Design review: a minibinder against an SMI1/KNR4 family protein

A loop phenylalanine stands out at this site, an aromatic ring on a surface otherwise rich in acids and amides. It belongs to the target, an SMI1/KNR4 family protein from Curtobacterium, and the binder is a helical minibinder of 71 residues. All structures and binding outcomes here are computational estimates, and none has been measured.

Target sequence: MDSALRYELVESEASRVSRPPEAHRRATVRERRLTTVEERQVEVLLIAPEGFQYPERFQRALAQDPLPDIDPFMWTSEDENQTKNWVDIVGEQYPARSLVPFAKQQDTDDVFCFDGGDHSGNPPVLIIHTFASPGTEYRGQWTSFDVWWEEMEEHRAAWLTEQEED

Starting binder sequence: MTKIEKKIKKHKKVYLSAFEEITDELFEMMDKMQDLLKKFPDDYEFLKLYYKKLEKVYYKFYRAKKKIRRI

Computed backbone of the complex, before any changes:
């Protein structure tokens, strides 16, 4: 209903000279029904620098449906808007770095990025403070995604305990 | 399951749809603020204050949406 109604409303407004042909049915459920998993997997490949290899454990997390819950962190692959937002921000603010964002700490300016210049398949995870003056954005790192994952899980466990006590 | 959670489960589909829309709208507001931050970098400290207010609300609704999904 929404897609068909929305499509008709756009056409009835007659606001566009060049409209997409109706024959393609670009809003069909079948053609738009890439699984959330498939969409994420394609998306992370599109943003990776040439030669970059995602860590195996990250790839396993992306293959889960739904994504693992990592509150108070959030996957940049949570949806297309989050991926586009963080790729654009770190790329525009810190163009001297090769950054591959994958997660954000909620309620902070900290974005977690793989070092895209490391093509080993086990890159370090950088903490990038967004909106910092270029050259002041680096806030630390972990040597690998596996180390970040363990630290994230410890942080989350403490955070969950605080939420229950409130 | 609490009494409140039972009520939410009865209307789960409607609540999820509404909270997804709310988080999408909050994200659009944050995106507009990010555009202002890029356009006026000298005003960063002022603009950041209001951006952080939107961001805090966004993440609260985001987490609430995930909680509803689990019910």
């Amino acid at each position: 209903m929404d897609s068909a109604l929305r499509y008709e409303l756009v056409e009835s407004e007659a606001s566009r000279v060049s409209r997409p042909p109706e024959a393609h049915r670009r809003a069909t459920v079948r053609e738009r029904r890439l699984t959330t998993v498939e969409e994420r997997q394609v998306e992370v490949l599109l943003i990776a620098p040439e030669g970059f290899q995602y860590p195996e454990r990250f790839q396993r997390a992306l293959a889960q449906d739904p994504l693992p819950d990592i509150d108070p962190f959030m996957w940049t692959s949570e949806d297309e808007n989050q991926t586009k937002n963080w790729v654009d921000i770190v790329g525009e603010q810190y163009p001297a770095r090769s950054l591959v964002p994958f997660a954000k700490q909620q309620d902070t300016d900290d974005v977690f990025c793989f070092d895209g210049g490391d093509h080993s398949g086990n890159p370090p995870v950088l903490i990038i403070h967004t909106f910092a003056s270029p050259g002041t954005e680096y806030r630390g790192q972990w040597t690998s995604f596996d180390v970040w994952w363990e630290e994230m899980e410890e942080h989350r466990a403490a955070w969950l305990t605080e939420q229950e006590e409130d | 399951m609490t009494k409140i959670e039972k009520k939410i489960k009865k209307h789960k589909k409607v609540y999820l749809s509404a909270f997804e829309e709310i988080t999408d709208e909050l994200f659009e507001m944050m995106d507009k603020m990010q555009d202002l931050l890029k356009k006026f970098p000298d005003d960063y400290e002022f603009l950041k204050l209001y951006y952080k207010k939107l961001e805090k609300v966004y993440y609260k609704f985001y987490r609430a949406k995930k909680k509803i999904r689990r019910i």

That phenylalanine is target F131, and binder L37 and Y44 rest against it in the starting model. Helix 1 of the binder also meets the helical target residues N81, N85 and E92. Helix 2 presents tyrosines and charged side chains to target M74, K104 and Q106 and to the loop aspartates D69, D71, D107 and D109. Each candidate is made from and compared with the parent sequence, meaning the best design so far, and its changes are carried forward only if predicted binding improves.

1. The candidate combines Y to T at position 62 with R to N at position 70, both in helix 2. Binder Y62 lies against target M74, E78 and Q106 and hydrogen-bonds to E78, while binder R70 forms a salt bridge with target D69. What the pair does is sharply reduce predicted binding. No reliable bound arrangement emerges. Losing the broad ring or the positive charge could be responsible, and the two cannot be separated here.

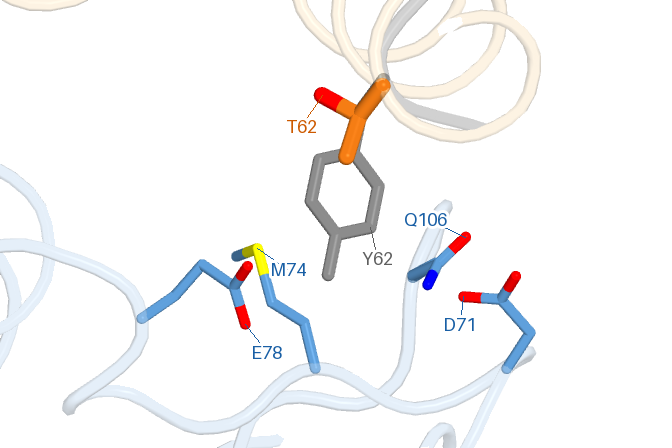
Y to T at position 62 is overlaid on the parent pose, with the old side chain gray, the new one orange, and target D71, M74, E78 and Q106 blue. Each close-up shows one of several predicted models, with close polar atoms joined by dashes; the discussion ignores those that don't recur across predictions.

2. The change is Y to D at position 59 in helix 2, where the tyrosine rests on target M74, Q106 and D107. This one is flagged as probably far looser than the parent sequence. The model cannot place the binder with confidence. Aspartate is likely too short to replace the ring's contacts, and it brings negative charge toward target D107.

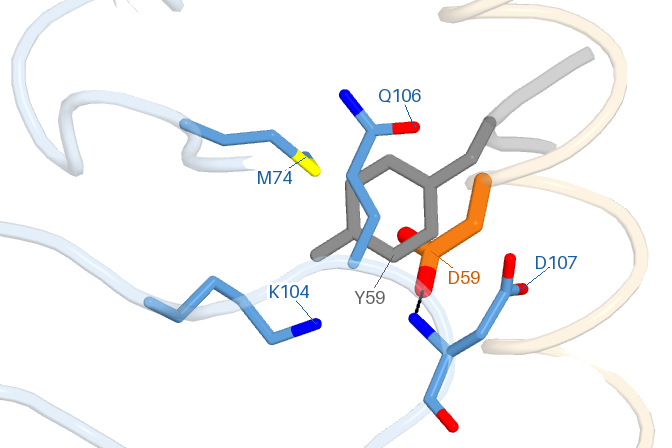
Y to D at position 59 is shown with target M74, K104, Q106 and D107.

3. E to A at position 55 removes a helix 2 glutamate that pairs with target K104 but also sits near the like charge of target D109. Per the model, the change probably impairs recognition of the target. The binder's placement is uncertain, though a plausible reading is that a methyl group offers nothing to this charged, polar patch.

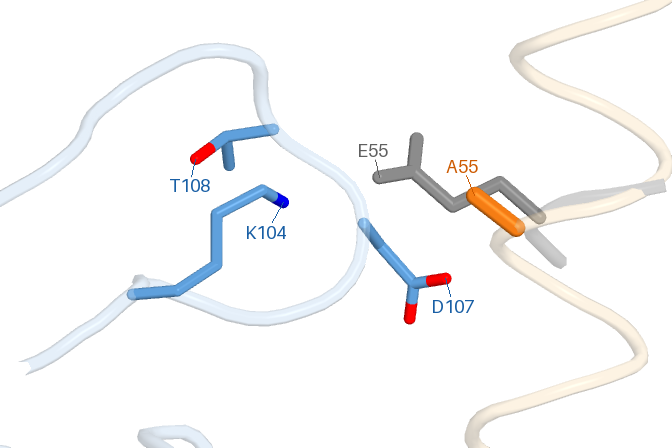
E to A at position 55 is overlaid on the parent pose beside target K104, D107 and T108.

4. Helix 2 receives Y to F at position 51 and R to I at position 63. Binder Y51 has no consistent partner, whereas binder R63 lies against target D71 and W159, hydrogen-bonds to Q106 and forms a salt bridge with D107. If the binder takes on both changes, its engagement will likely be severely impaired. There is no dependable pose to inspect. The arginine's contacts make its loss the likelier cause, although this candidate does not isolate it.

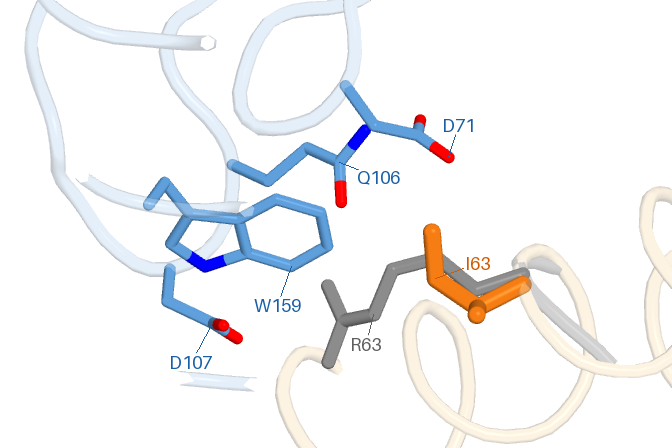
R to I at position 63 is overlaid on the parent pose among target D71, Q106, D107 and W159.

5. R to K at position 63 exchanges one basic side chain for another at the contact with target D71, Q106, D107 and W159. Incorporating it is predicted to reduce affinity greatly. The binder finds no convincing position. Charge alone appears insufficient, perhaps because lysine lacks the flat guanidinium group that can lie against a ring while donating hydrogen bonds in several directions.

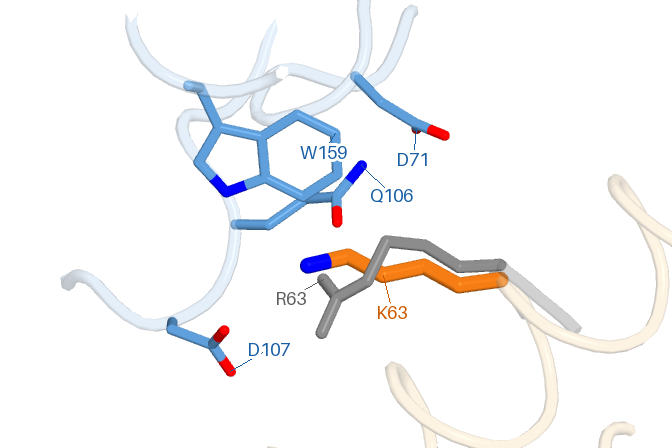
R to K at position 63 is overlaid on the parent pose with target D71, Q106, D107 and W159.

6. Y to E at position 59 replaces the ring that covers target M74, Q106 and D107. What this does, basically, is leave predicted binding as it was, so the tyrosine stays. In a shifted pose, the glutamate still touches target M74 and Q106, pairs with K104 and hydrogen-bonds to the backbone of D107, despite that residue's like charge. Binder K48 and Y51 gain contact with target F131, while binder R63 loses its packing against target D71 and W159. Glutamate's extra methylene may allow compensating contacts that aspartate cannot reach.

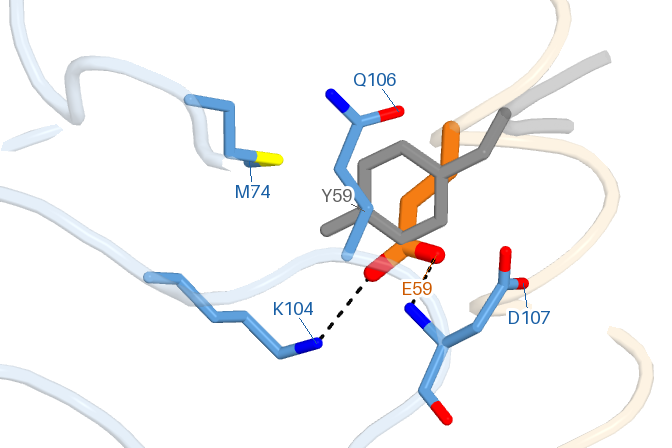
Y to E at position 59 is shown with target M74, K104, Q106 and D107.

7. E to K at position 55 reverses the charge of the residue that pairs with target K104 near D109. The candidate is flagged as probably looser than the parent sequence. Its bound geometry is unresolved, but repulsion from target K104 may outweigh any attraction to the nearby aspartates.

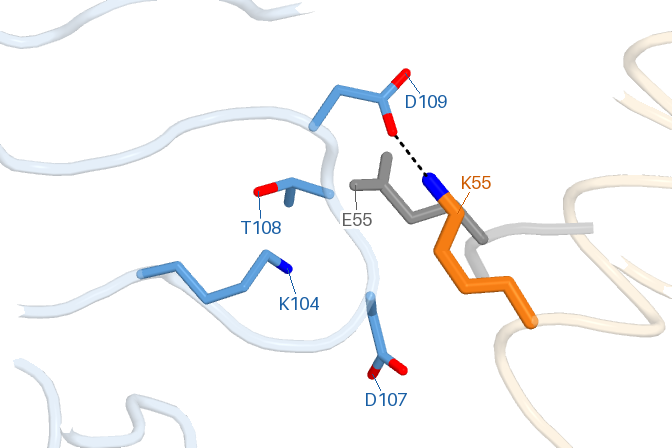
E to K at position 55 is shown with target K104, D107, T108 and D109.

8. Helix 1 receives V to L at position 14 and F to Y at position 27. Binder V14 makes no lasting contact, and binder F27 leans on target N81 and N85. Per the model, the pair probably leaves recognition intact, and neither change is kept. Binder L14 remains without a partner, while Y27 meets target R32 as the pose moves. Binder K52 and E55 gain contacts with target D107, but binder K38, Y44 and K48 lose theirs with target E92, F131 and D109, respectively. The gains and losses may roughly cancel.

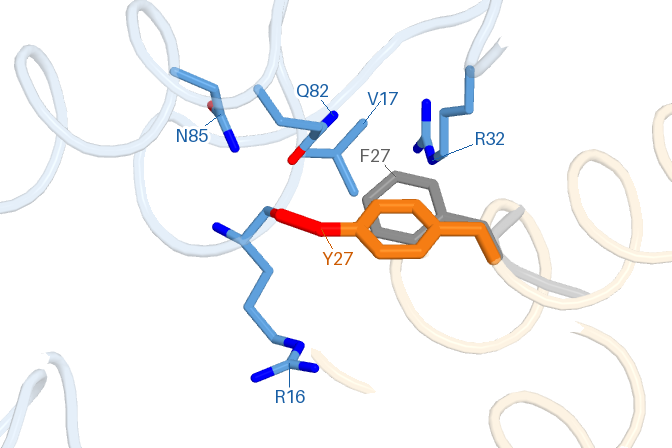
F to Y at position 27 is shown with the old binder overlaid on the new pose, near target R16, V17, R32, Q82 and N85.

9. K to D at position 66 alters a lysine near the end of helix 2 that forms salt bridges with target D69 and D71. If the binder takes on this change, its engagement will likely be much weaker. The model settles on no trustworthy complex. An acid facing these aspartates presumably turns attraction into repulsion.

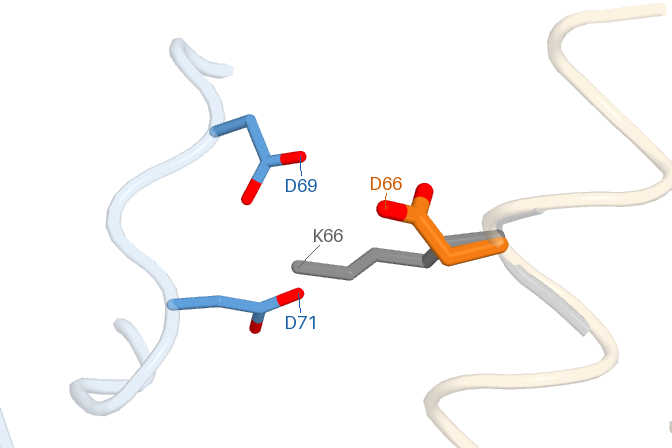
K to D at position 66 is overlaid on the parent pose beside target D69 and D71.

10. The candidate pairs L to E at position 37 with E to L at position 55. Binder L37 touches target F131 from helix 1, and binder E55 pairs with target K104. Incorporating both is expected to reduce affinity. The new contacts cannot be assigned reliably. A charge beside the aromatic ring and a hydrocarbon in the polar patch are both plausible mismatches, and neither can be singled out.

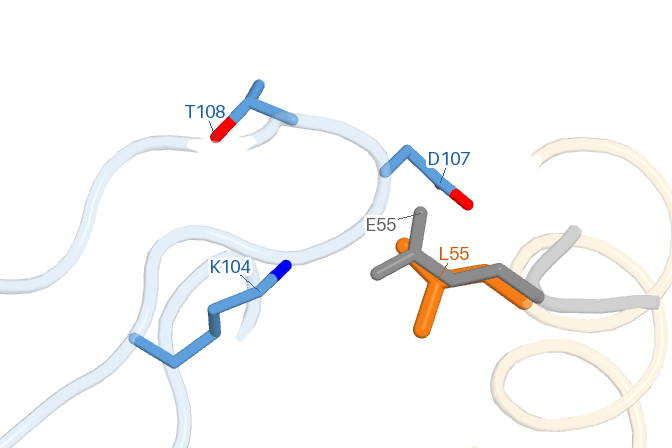
E to L at position 55 is overlaid on the parent pose with target K104, D107 and T108.

11. K to I at position 38 replaces a helix 1 lysine that forms a salt bridge with target E92. What the change does is boost predicted binding, and this candidate becomes the parent sequence. The isoleucine nestles against target I89, Q93 and F131. The pose adjusts so that binder Q34 and Y51 also reach target F131, although binder D24 comes near the like charge of target D79. Nonpolar packing around the ring seems to be worth more than the salt bridge it replaces.

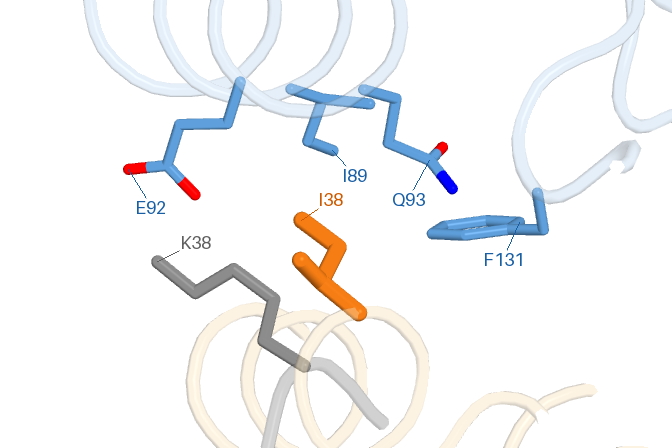
K to I at position 38 is shown with target I89, E92, Q93 and F131.

12. I to H at position 38 puts an imidazole where the isoleucine meets target I89, Q93 and F131. It is flagged as probably much looser than the parent sequence. The histidine rests on target E92 instead, and binder Y51 loses contact with target F131. A flat, polar ring apparently cannot sustain the cluster that forms around a branched hydrocarbon.

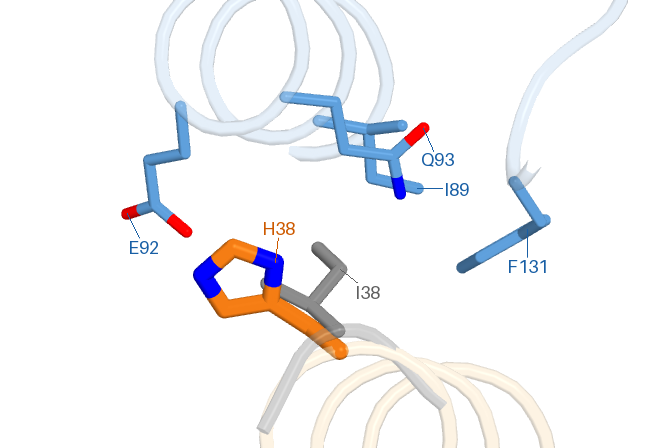
I to H at position 38 is shown with target I89, E92, Q93 and F131.

13. R to L at position 63 replaces the arginine that engages target D71, Q106, D107 and W159. Per the model, this probably impairs recognition severely. No well-defined pose results. Leucine could in principle lie against the tryptophan, but it offers neither charge nor side-chain hydrogen bonds, so nonpolar bulk seems inadequate here.

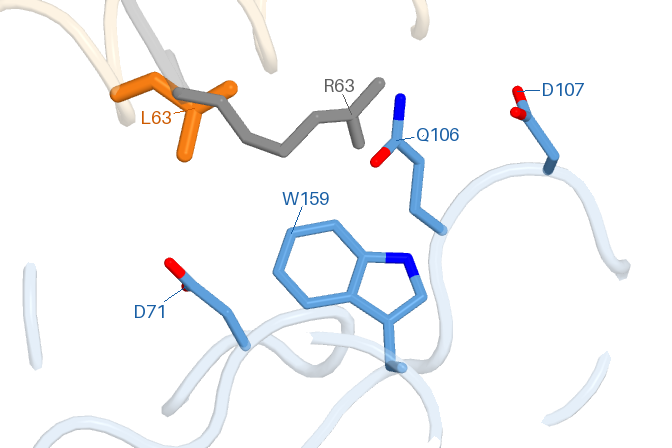
R to L at position 63 is shown with target D71, Q106, D107 and W159.

14. E to N at position 55 neutralizes a residue that pairs with target K104 and now lies near both target D107 and D109. If the binder takes on this change, its engagement will likely be preserved, and the parent sequence keeps its glutamate. The asparagine only grazes target K104, D107 and T108. Relief from repulsion may offset the lost salt bridge, while the amide retains a polarity that alanine lacks. Alanine was tried on a different parent sequence, however, so that comparison is loose.

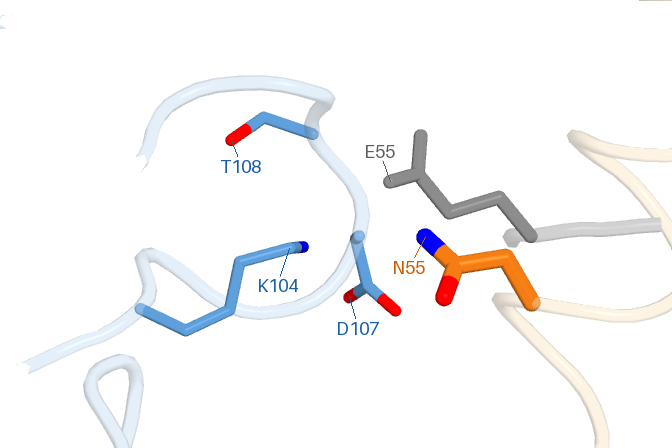
E to N at position 55 is shown with target K104, D107 and T108.

15. R to V at position 63 places a small, branched residue where arginine spans target D71, Q106, D107 and W159. Incorporating it is predicted to lower affinity steeply. The model is again unsure where the binder sits. Valine has neither the reach nor the polar groups, and together with the lysine and leucine results this suggests a specific need for arginine.

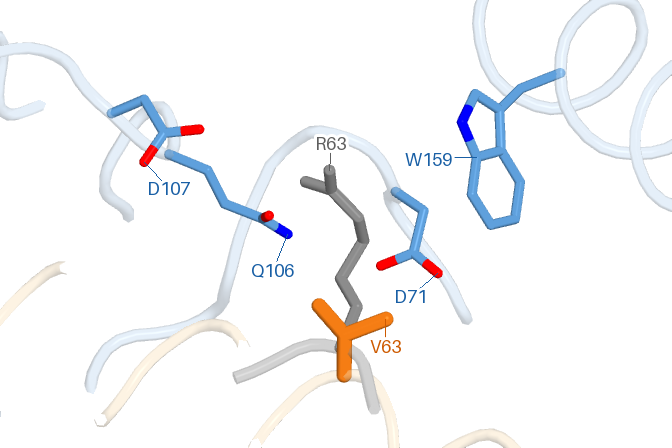
R to V at position 63 is shown with target D71, Q106, D107 and W159.

16. E to D at position 55 shortens the acid that reaches target K104 alongside D107 and D109. What this does is cut predicted binding by a large margin. Without a credible pose, the reason is tentative. Aspartate may fall short of the lysine while still being repelled by the target's acids, a penalty that the similarly sized but neutral asparagine would escape.

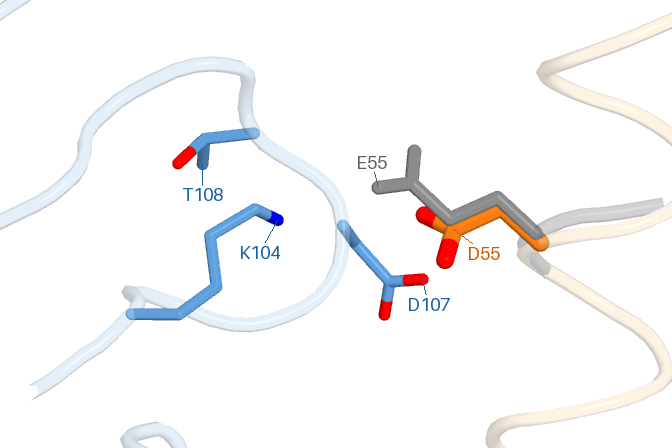
E to D at position 55 is overlaid on the parent pose near target K104, D107 and T108.

17. D to Q at position 31 replaces a helix 1 aspartate that only brushes target N85. The candidate is flagged as probably tighter than the parent sequence and takes its place. The glutamine hydrogen-bonds to target N85. Elsewhere, binder D24 is no longer close to target D79, and binder Y59 loses contact with target M74. The longer, neutral side chain likely helps by reaching a partner that aspartate could scarcely touch.

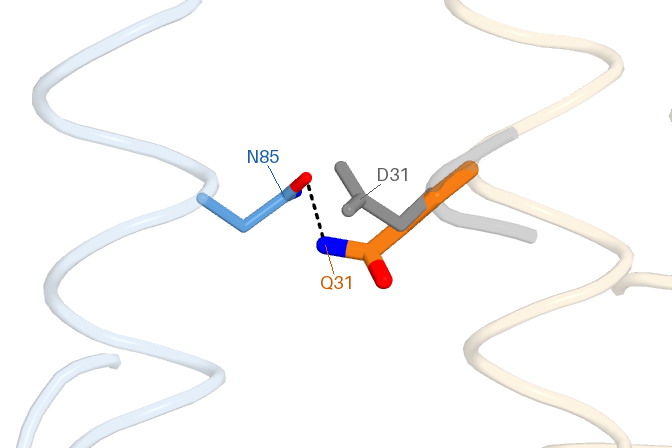
D to Q at position 31 is shown with target N85.

18. Helix 2 receives Y to K at position 44 and K to D at position 52. In the parent sequence, binder Y44 lies against target F131 and hydrogen-bonds to target D109, with which binder K52 forms a salt bridge. Per the model, the pair probably enhances recognition, and both changes are kept. Binder K44 merely skims target F131 and A132, and binder D52 sits near the like charge of target D109. These contacts do not explain the gain, and neither change can be credited alone.

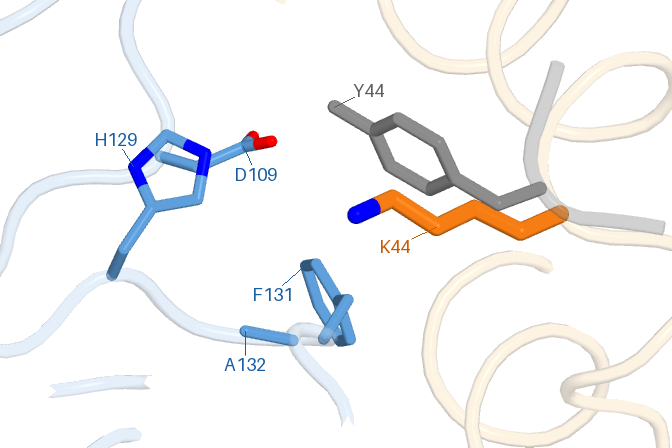
Y to K at position 44 is shown with target D109, H129, F131 and A132.

Candidate 18 is the best design overall and is predicted to bind far better than the starting sequence. It carries D to Q at position 31, K to I at position 38, Y to K at position 44 and K to D at position 52.

Final binder sequence: MTKIEKKIKKHKKVYLSAFEEITDELFEMMQKMQDLLIKFPDDKEFLKLYYDKLEKVYYKFYRAKKKIRRI

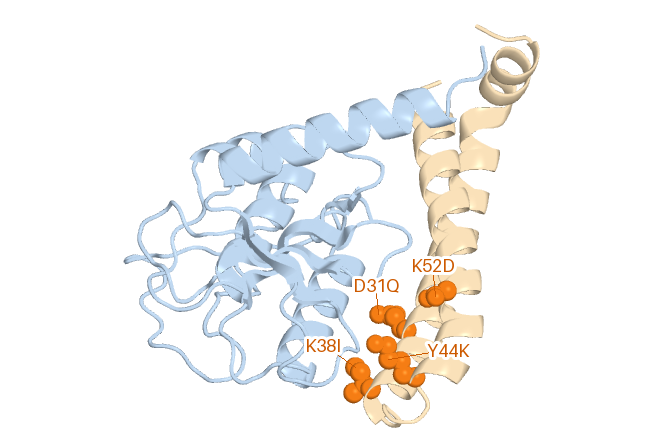
The final complex is shown with the target pale blue, the binder pale orange and the side chains that differ from the start as orange spheres.

On helix 1, the predictions favor nonpolar packing around target F131, with neutral hydrogen-bonding groups alongside. Binder position 38 does best with isoleucine, ahead of lysine or histidine, and in the confidently modelled final complex it surrounds the ring together with binder Q34, L37 and, from helix 2, Y51. Glutamine is preferred to aspartate at binder position 31, where it reaches target N85.

On helix 2, the predictions favor basic residues facing target D69 and D71. The clearest preference is for arginine at binder position 63, which also meets target Q106 and W159, and where lysine and aliphatic residues are best avoided. Binder position 66 favors lysine over an acid. Binder Y62 and R70 are worth retaining, and binder K44 and D52 are favored, though each pair has been assessed only jointly. Near target K104, length appears to matter along with charge: binder position 59 accepts tyrosine or glutamate, and position 55 accepts glutamate or asparagine but fares worse with alanine or lysine. Aspartate at either position carries a large predicted cost.